# Binder design against Atherin

The target is Atherin from Trichinella, possibly a single domain of it: MVTPWTRLDRVKAQVNVAASPSPSLVPPQNLEKDEFGLPTLRYDPVLVEAAKTDVQAWSVVQVRQFIEKLGFSKEAEHFERKAIDGRALLLLGVNDYLDSLQVNAGPALKIYRRICTLRGMISGNP

The starting minibinder: MSKKEKIILMILLKFAESGVSDKIFKEFYRLVKKGANLEEIKKFVRENWPEHKEELLEILEEDDEQ

Co-folded model of the target and the binder:
Amino acid sequence: MVTPWTRLDRVKAQVNVAASPSPSLVPPQNLEKDEFGLPTLRYDPVLVEAAKTDVQAWSVVQVRQFIEKLGFSKEAEHFERKAIDGRALLLLGVNDYLDSLQVNAGPALKIYRRICTLRGMISGNP
Amino acid sequence: MSKKEKIILMILLKFAESGVSDKIFKEFYRLVKKGANLEEIKKFVRENWPEHKEELLEILEEDDEQ
């Protein structure tokens, strides 16, 4: 861990009455890891909002827009070009991301990890 | 997925998330596709990625114990 977010600024992070939204619940989440040993992404607002929807029913355009929201606008064009809908998005394995989408391997892996996180959030088995 | 494949994927993801150069990432990926063993993977990490070396070697050693 080489990031400064391990500092103890969180000592005062108390959620008050639910009637007022809190600007931050638990800012440092530095020890929770995902299945790959990296800091968890399950609190990412894009993934949280996506998990509230019926992802398997997403159209190709909705998938493209989701990938754009994740910050991968160039890669999103390739998802649309390959006609990846919500069902395909959830079914593709790592090799499909690396070999079939014609996307650079680094961004492809980043997207794959975010989809793995989303899959866990949808199934309730993070 | 085999244990070795999971370890390799974890390393690839850490490379991707840290922003390592595309050349180093592609060379590591090619090494993996050729069927490199764990010692070759450890050597590659030590030689090509000193800024993340400790983190990546820790992952390799943890997963070897089981």

The structures we discuss are computed, so every effect on binding is a prediction rather than a measurement.

## 1. Lys14 and Glu17

We begin on the binder's first helix, with glutamate in place of Lys14 and lysine in place of Glu17. Lys14 touches the target's Gly37 and Leu38; Glu17 forms salt bridges with its Arg113 and Arg114.

The variant is far inferior by the score to the starting design, our reference. No reliable pose emerges, plausibly because Lys17 faces like charges.

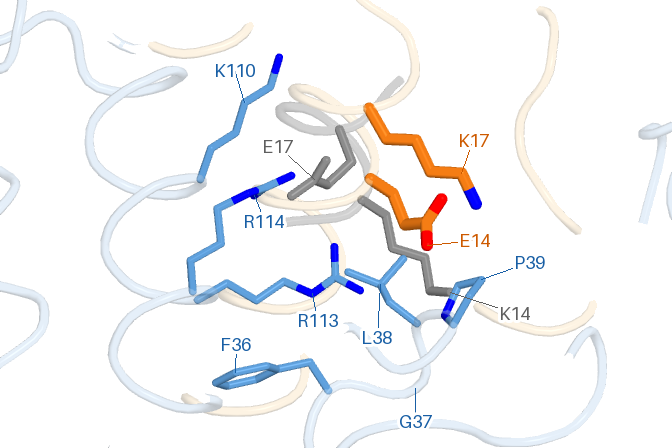
Lys17 and Glu14 overlaid on the earlier pose near target Leu38, Arg113 and Arg114, with old side chains gray, new ones orange and target residues blue. The close-ups each come from a single predicted structure, whose polar contacts are dashed; a bond that most other predictions lack is treated as absent in the text.

## 2. Leu9 and Tyr29

Next come histidine in place of Leu9, which rests on target Phe36, and phenylalanine in place of Tyr29, which rests on target Leu98.

By the score, this is far inferior, and its placement is uncertain. Polar histidine may suit Phe36 poorly, though either substitution could be responsible.

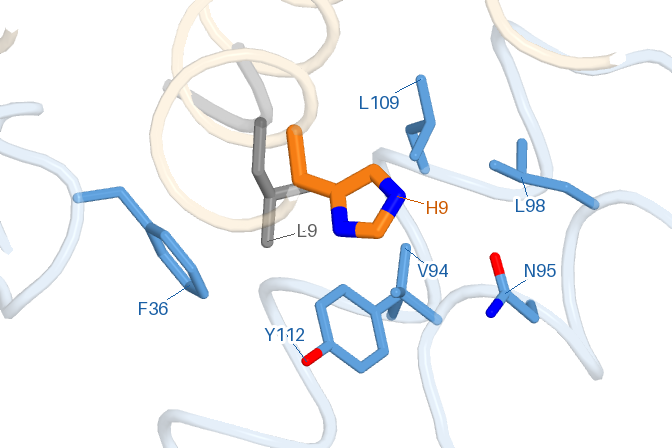
Histidine in place of Leu9, with target Phe36, Val94 and Tyr112.

## 3. Ala16 and Glu17

Now take lysine in place of Ala16 and glutamine in place of Glu17. Both original residues touch the target's Lys110.

The pair is far inferior by the score, with no dependable pose. Adding positive charge and removing negative charge probably both work against this basic patch.

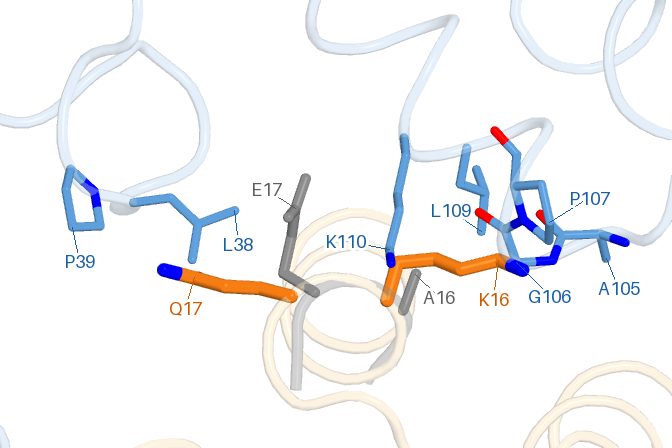
Gln17 and Lys16 overlaid on the earlier pose, near target Leu109 and Lys110.

## 4. Phe25 and Tyr29

On the binder's second helix, we try asparagine in place of Phe25 and lysine in place of Tyr29. Phe25 covers target Ala105, Gly106 and Leu109, while Tyr29 meets Leu98.

The result is far inferior by the score and cannot be placed confidently. Losing nonpolar cover is a likely cause.

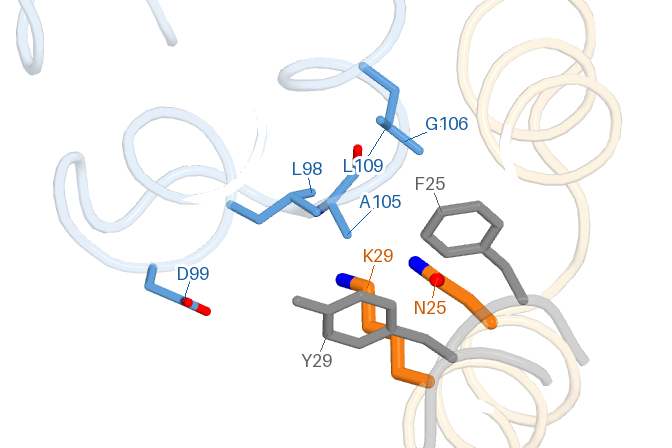
Asn25 and Lys29 overlaid on the earlier pose, near target Leu98, Ala105 and Leu109.

## 5. Lys6 and Leu13

This step puts arginine in place of Lys6, which has no lasting target contact, and phenylalanine in place of Leu13, which touches the target's Phe36, Leu109 and Arg113.

The variant is superior by the score and becomes the reference. Phe13 keeps those contacts and adds Tyr112, while Arg6 reaches Phe36. Broader packing may explain the gain, but we cannot credit either substitution alone.

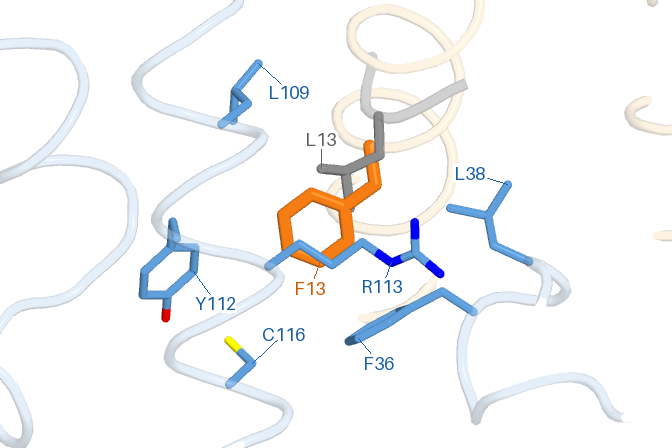
Phenylalanine in place of Leu13, among target Phe36, Leu109, Tyr112 and Arg113.

## 6. Tyr29

Consider arginine in place of Tyr29. In the reference, this tyrosine lies against target Leu98 and hydrogen-bonds to Asn95 and Asp99.

This single substitution is superior by the score, so we carry it forward. Arg29 retains the Leu98 contact and the bond to Asn95, and forms a salt bridge with Asp99. That charge pairing likely helps.

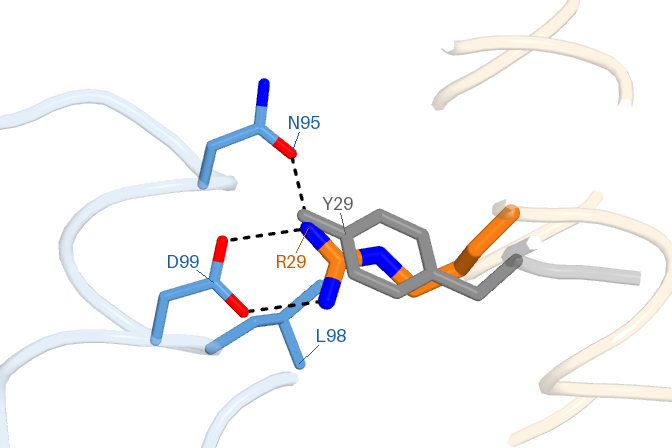
Arginine in place of Tyr29, beside target Asn95, Leu98 and Asp99.

## 7. Met10 and Arg29

Here we have leucine in place of Met10, which touches target Phe36, and lysine in place of Arg29, which engages target Asn95, Leu98 and Asp99.

The score marks this as far inferior. Leu10 still meets Phe36. Lys29 touches Leu98 and bonds to its backbone, but loses Asn95 and Asp99. Those losses may contribute, as may leucine's different shape.

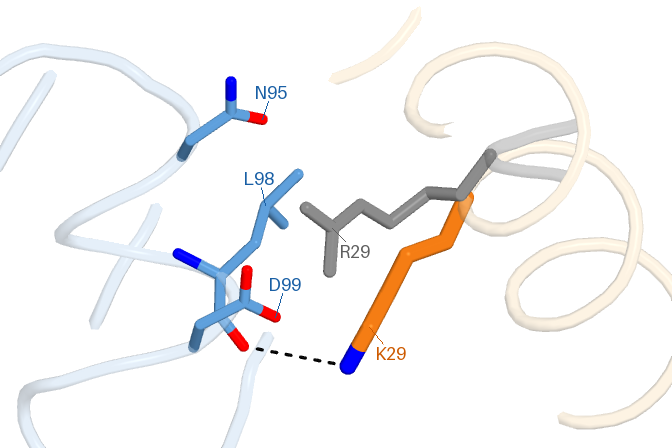
Lysine in place of Arg29, with target Asn95, Leu98 and Asp99.

## 8. Phe13 and Arg29

We next put isoleucine in place of Phe13, which sits among target Phe36, Leu109, Tyr112 and Arg113, and methionine in place of Arg29, the partner of target Asp99.

This too is far inferior by the score. The pose shifts: Ile13 keeps the same neighbors, but Met29 holds only Leu98, and binder Lys33 also loses its salt bridge to Asp99. Branched isoleucine may fit poorly, and neither bridge to Asp99 remains.

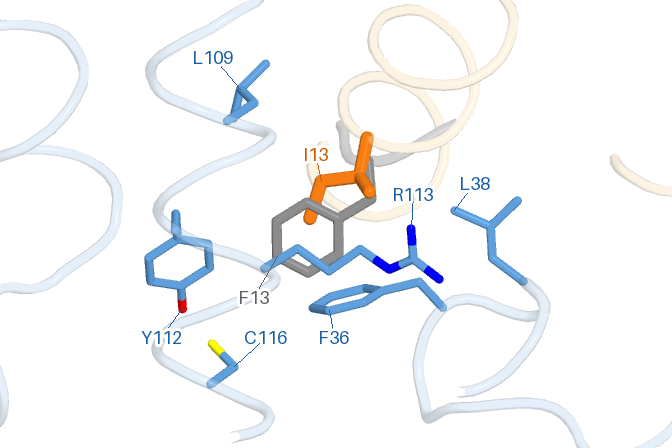
Isoleucine in place of Phe13, among target Phe36, Leu109, Tyr112 and Arg113.

## 9. Lys14 and Phe25

Now we try tryptophan in place of Lys14, which touches target Leu38, and isoleucine in place of Phe25, which contacts target Leu98, Ala105 and Leu109.

By the score the pair is superior, giving us a new reference. Trp14 lies over Gly37 and Leu38 and hydrogen-bonds to the Phe36 backbone. Ile25 keeps Ala105 and Leu109, and binder Glu17 gains a bridge to Arg114. Better coverage of the target's loop may help, though the substitutions are untested separately.

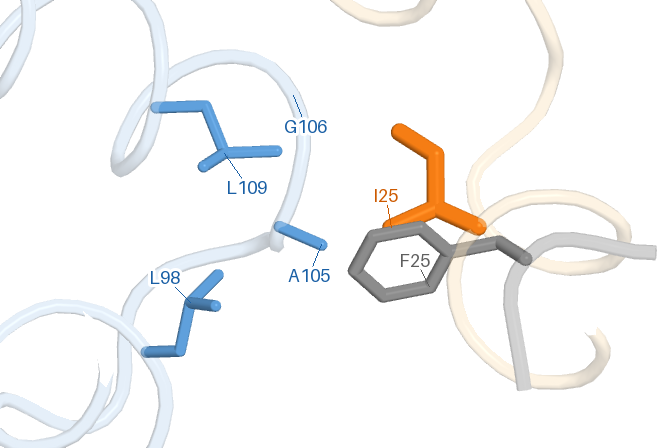
Isoleucine in place of Phe25, with target Leu98, Ala105 and Leu109.

## 10. Glu55

On the binder's fourth helix, we put leucine in place of Glu55, which only grazes target Gly37.

The score is essentially unchanged, and we keep the reference. Leu55 makes no consistent contact, suggesting a peripheral position.

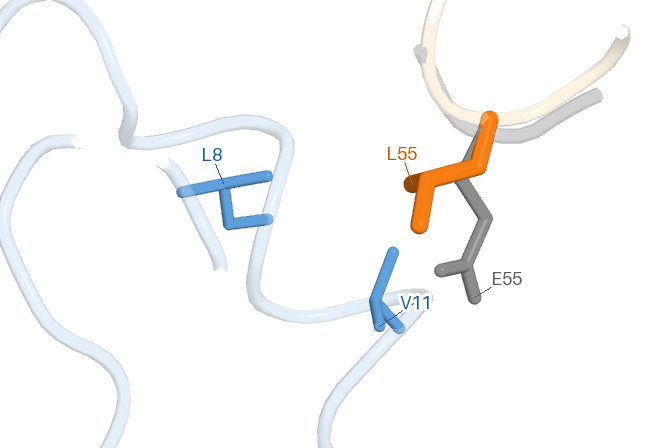
Leucine in place of Glu55, with the old binder overlaid on the new pose and target Leu8 and Val11 drawn.

## 11. Glu17 and Arg29

This step brings serine in place of Glu17, which pairs with target Arg113 and Arg114, and lysine in place of Arg29, which engages target Asn95, Leu98 and Asp99.

The variant is inferior by the score. Ser17 touches only Leu38; Lys29 keeps Leu98 and Asp99 but loses Asn95. The missing bonds plausibly account for the drop.

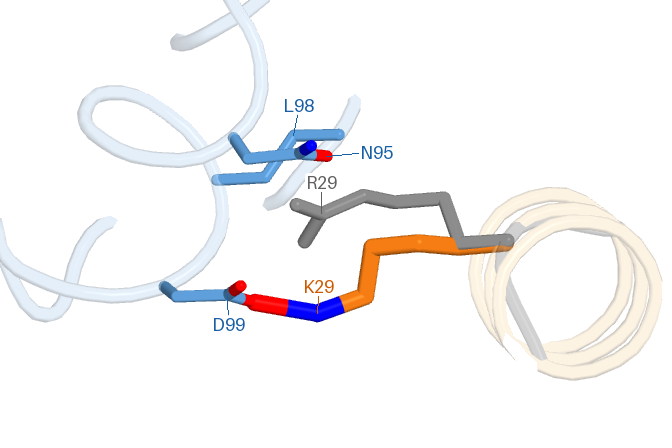
Lysine in place of Arg29 near target Asn95, Leu98 and Asp99, with the old binder overlaid on the new pose.

## 12. Phe13 and Lys26

Take leucine in place of Phe13, now against target Phe36, Tyr112 and Arg113, and methionine in place of Lys26, which has no regular target partner.

The score is about level, so the reference stands. Leu13 trades Tyr112 for Leu109, and Met26 brushes Ala105. An aromatic ring at 13 appears dispensable here.

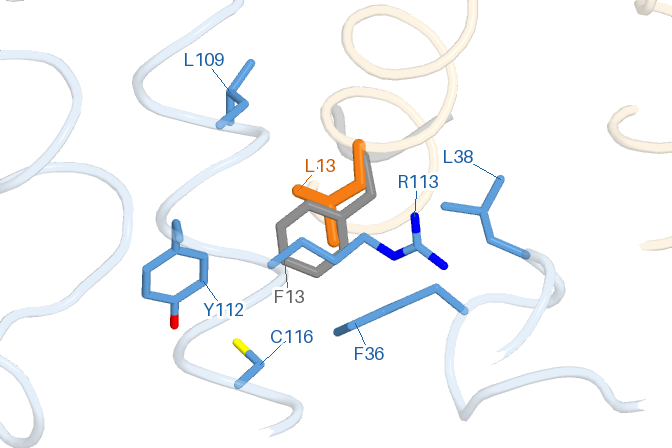
Leucine in place of Phe13, among target Phe36, Leu109, Tyr112 and Arg113.

## 13. Arg6 and Glu17

Next are histidine in place of Arg6, which skims target Phe36, and arginine in place of Glu17, the partner of target Arg113 and Arg114.

The outcome is far inferior by the score, without a trustworthy pose. Repulsion between Arg17 and the target's arginines is a reasonable explanation.

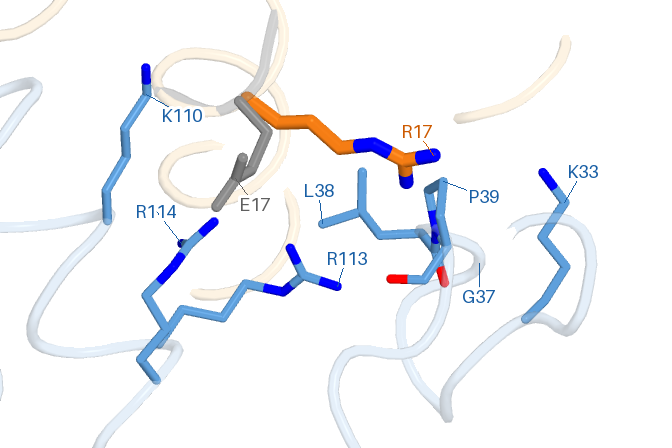
Arginine in place of Glu17, overlaid on the earlier pose near target Lys110, Arg113 and Arg114.

## 14. Ile25 and Ile59

We try aspartate in place of Ile25, which covers target Ala105 and Leu109, and tyrosine in place of Ile59, lightly touching target Phe36 and Gly37.

By the score, the combination is far inferior. Tyr59 bonds to the backbone of target Glu35, but Asp25 scarcely reaches Ala105, and binder Asp22 loses its bond to that residue's backbone. As in step 4, a polar residue at 25 probably suits this nonpolar surface poorly.

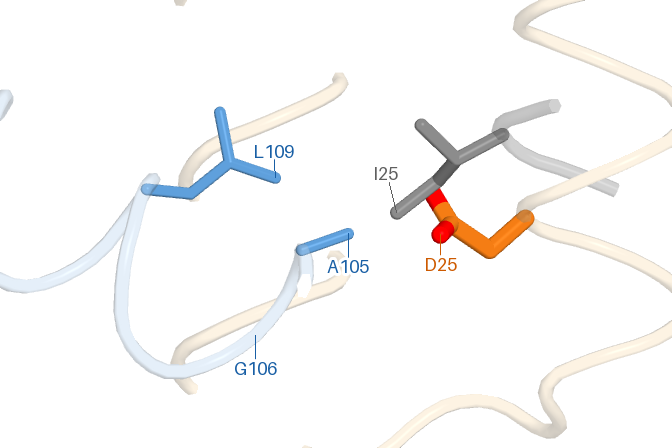
Aspartate in place of Ile25, facing target Ala105, Gly106 and Leu109.

## 15. Arg6 and Ile59

Now consider histidine in place of Arg6 and lysine in place of Ile59, both marginal neighbors of target Phe36.

The variant roughly ties with the reference, which stays. His6 meets Phe36 and bonds to the Glu35 backbone, while Lys59 has no stable contact. Histidine seems tolerated, pointing to Arg17 as the trouble in step 13.

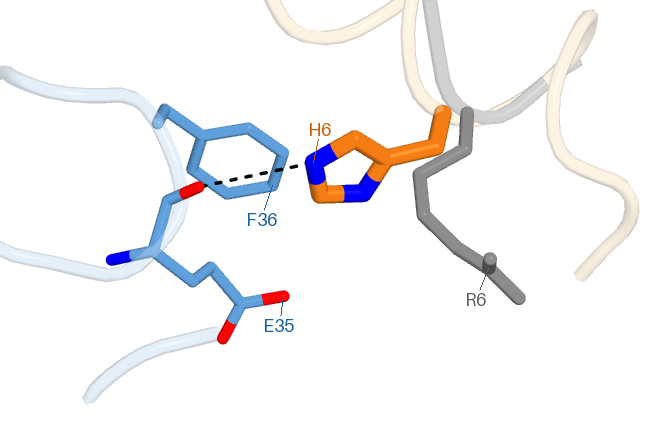
Histidine in place of Arg6, beside target Glu35 and Phe36.

## 16. Phe13 and Arg29

Here we put tyrosine in place of Phe13, which contacts target Phe36, Tyr112 and Arg113, and methionine in place of Arg29, which engages target Asn95, Leu98 and Asp99.

The score is comparable, and the reference is retained. Tyr13 keeps the same neighbors. Met29 holds only Leu98, but binder Lys33 regains its bridge to Asp99, perhaps compensating in a way it does not in step 8.

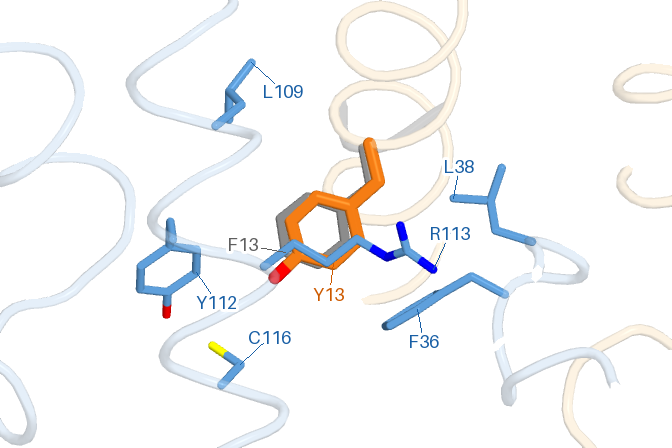
Tyrosine in place of Phe13, among target Phe36, Tyr112 and Arg113.

## What this target wants

The best design comes from step 9 and carries Arg6, Phe13, Trp14, Ile25 and Arg29. It is far superior to the start by the score, with a confidently predicted interface.

Its sequence: MSKKERIILMILFWFAESGVSDKIIKEFRRLVKKGANLEEIKKFVRENWPEHKEELLEILEEDDEQ

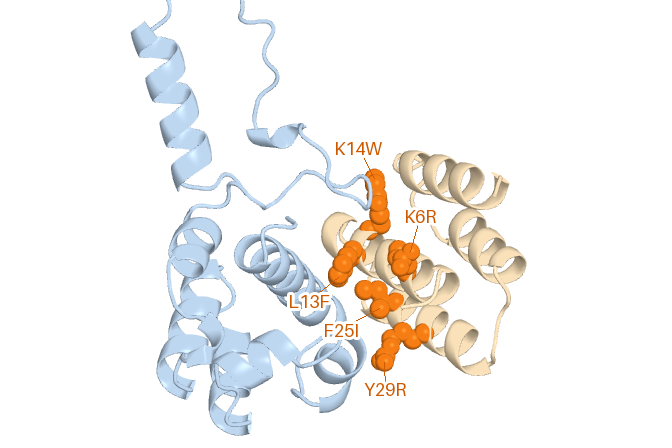
The final complex, with the target pale blue, the binder pale orange and side chains that differ from the start as orange spheres.

The predictions favor a nonpolar center: binder Leu9, Met10 and Phe13 around target Phe36, Trp14 over the adjoining loop, and Leu12, Ala16 and Ile25 against target Leu109. Leucine or tyrosine also serves at 13 in the combinations tried.

Around that center, they favor complementary charges: Glu17 facing the target's Arg113 and Arg114, and Arg29 reaching its Asn95 and Asp99, although methionine can pass at 29 in one setting. Binder Asp22 adds bonds to the backbone of target Ala105 and Gly106.

They disfavor replacing Glu17, especially with a positive residue, and putting polar side chains at 9 or 25, though all this evidence comes from paired substitutions.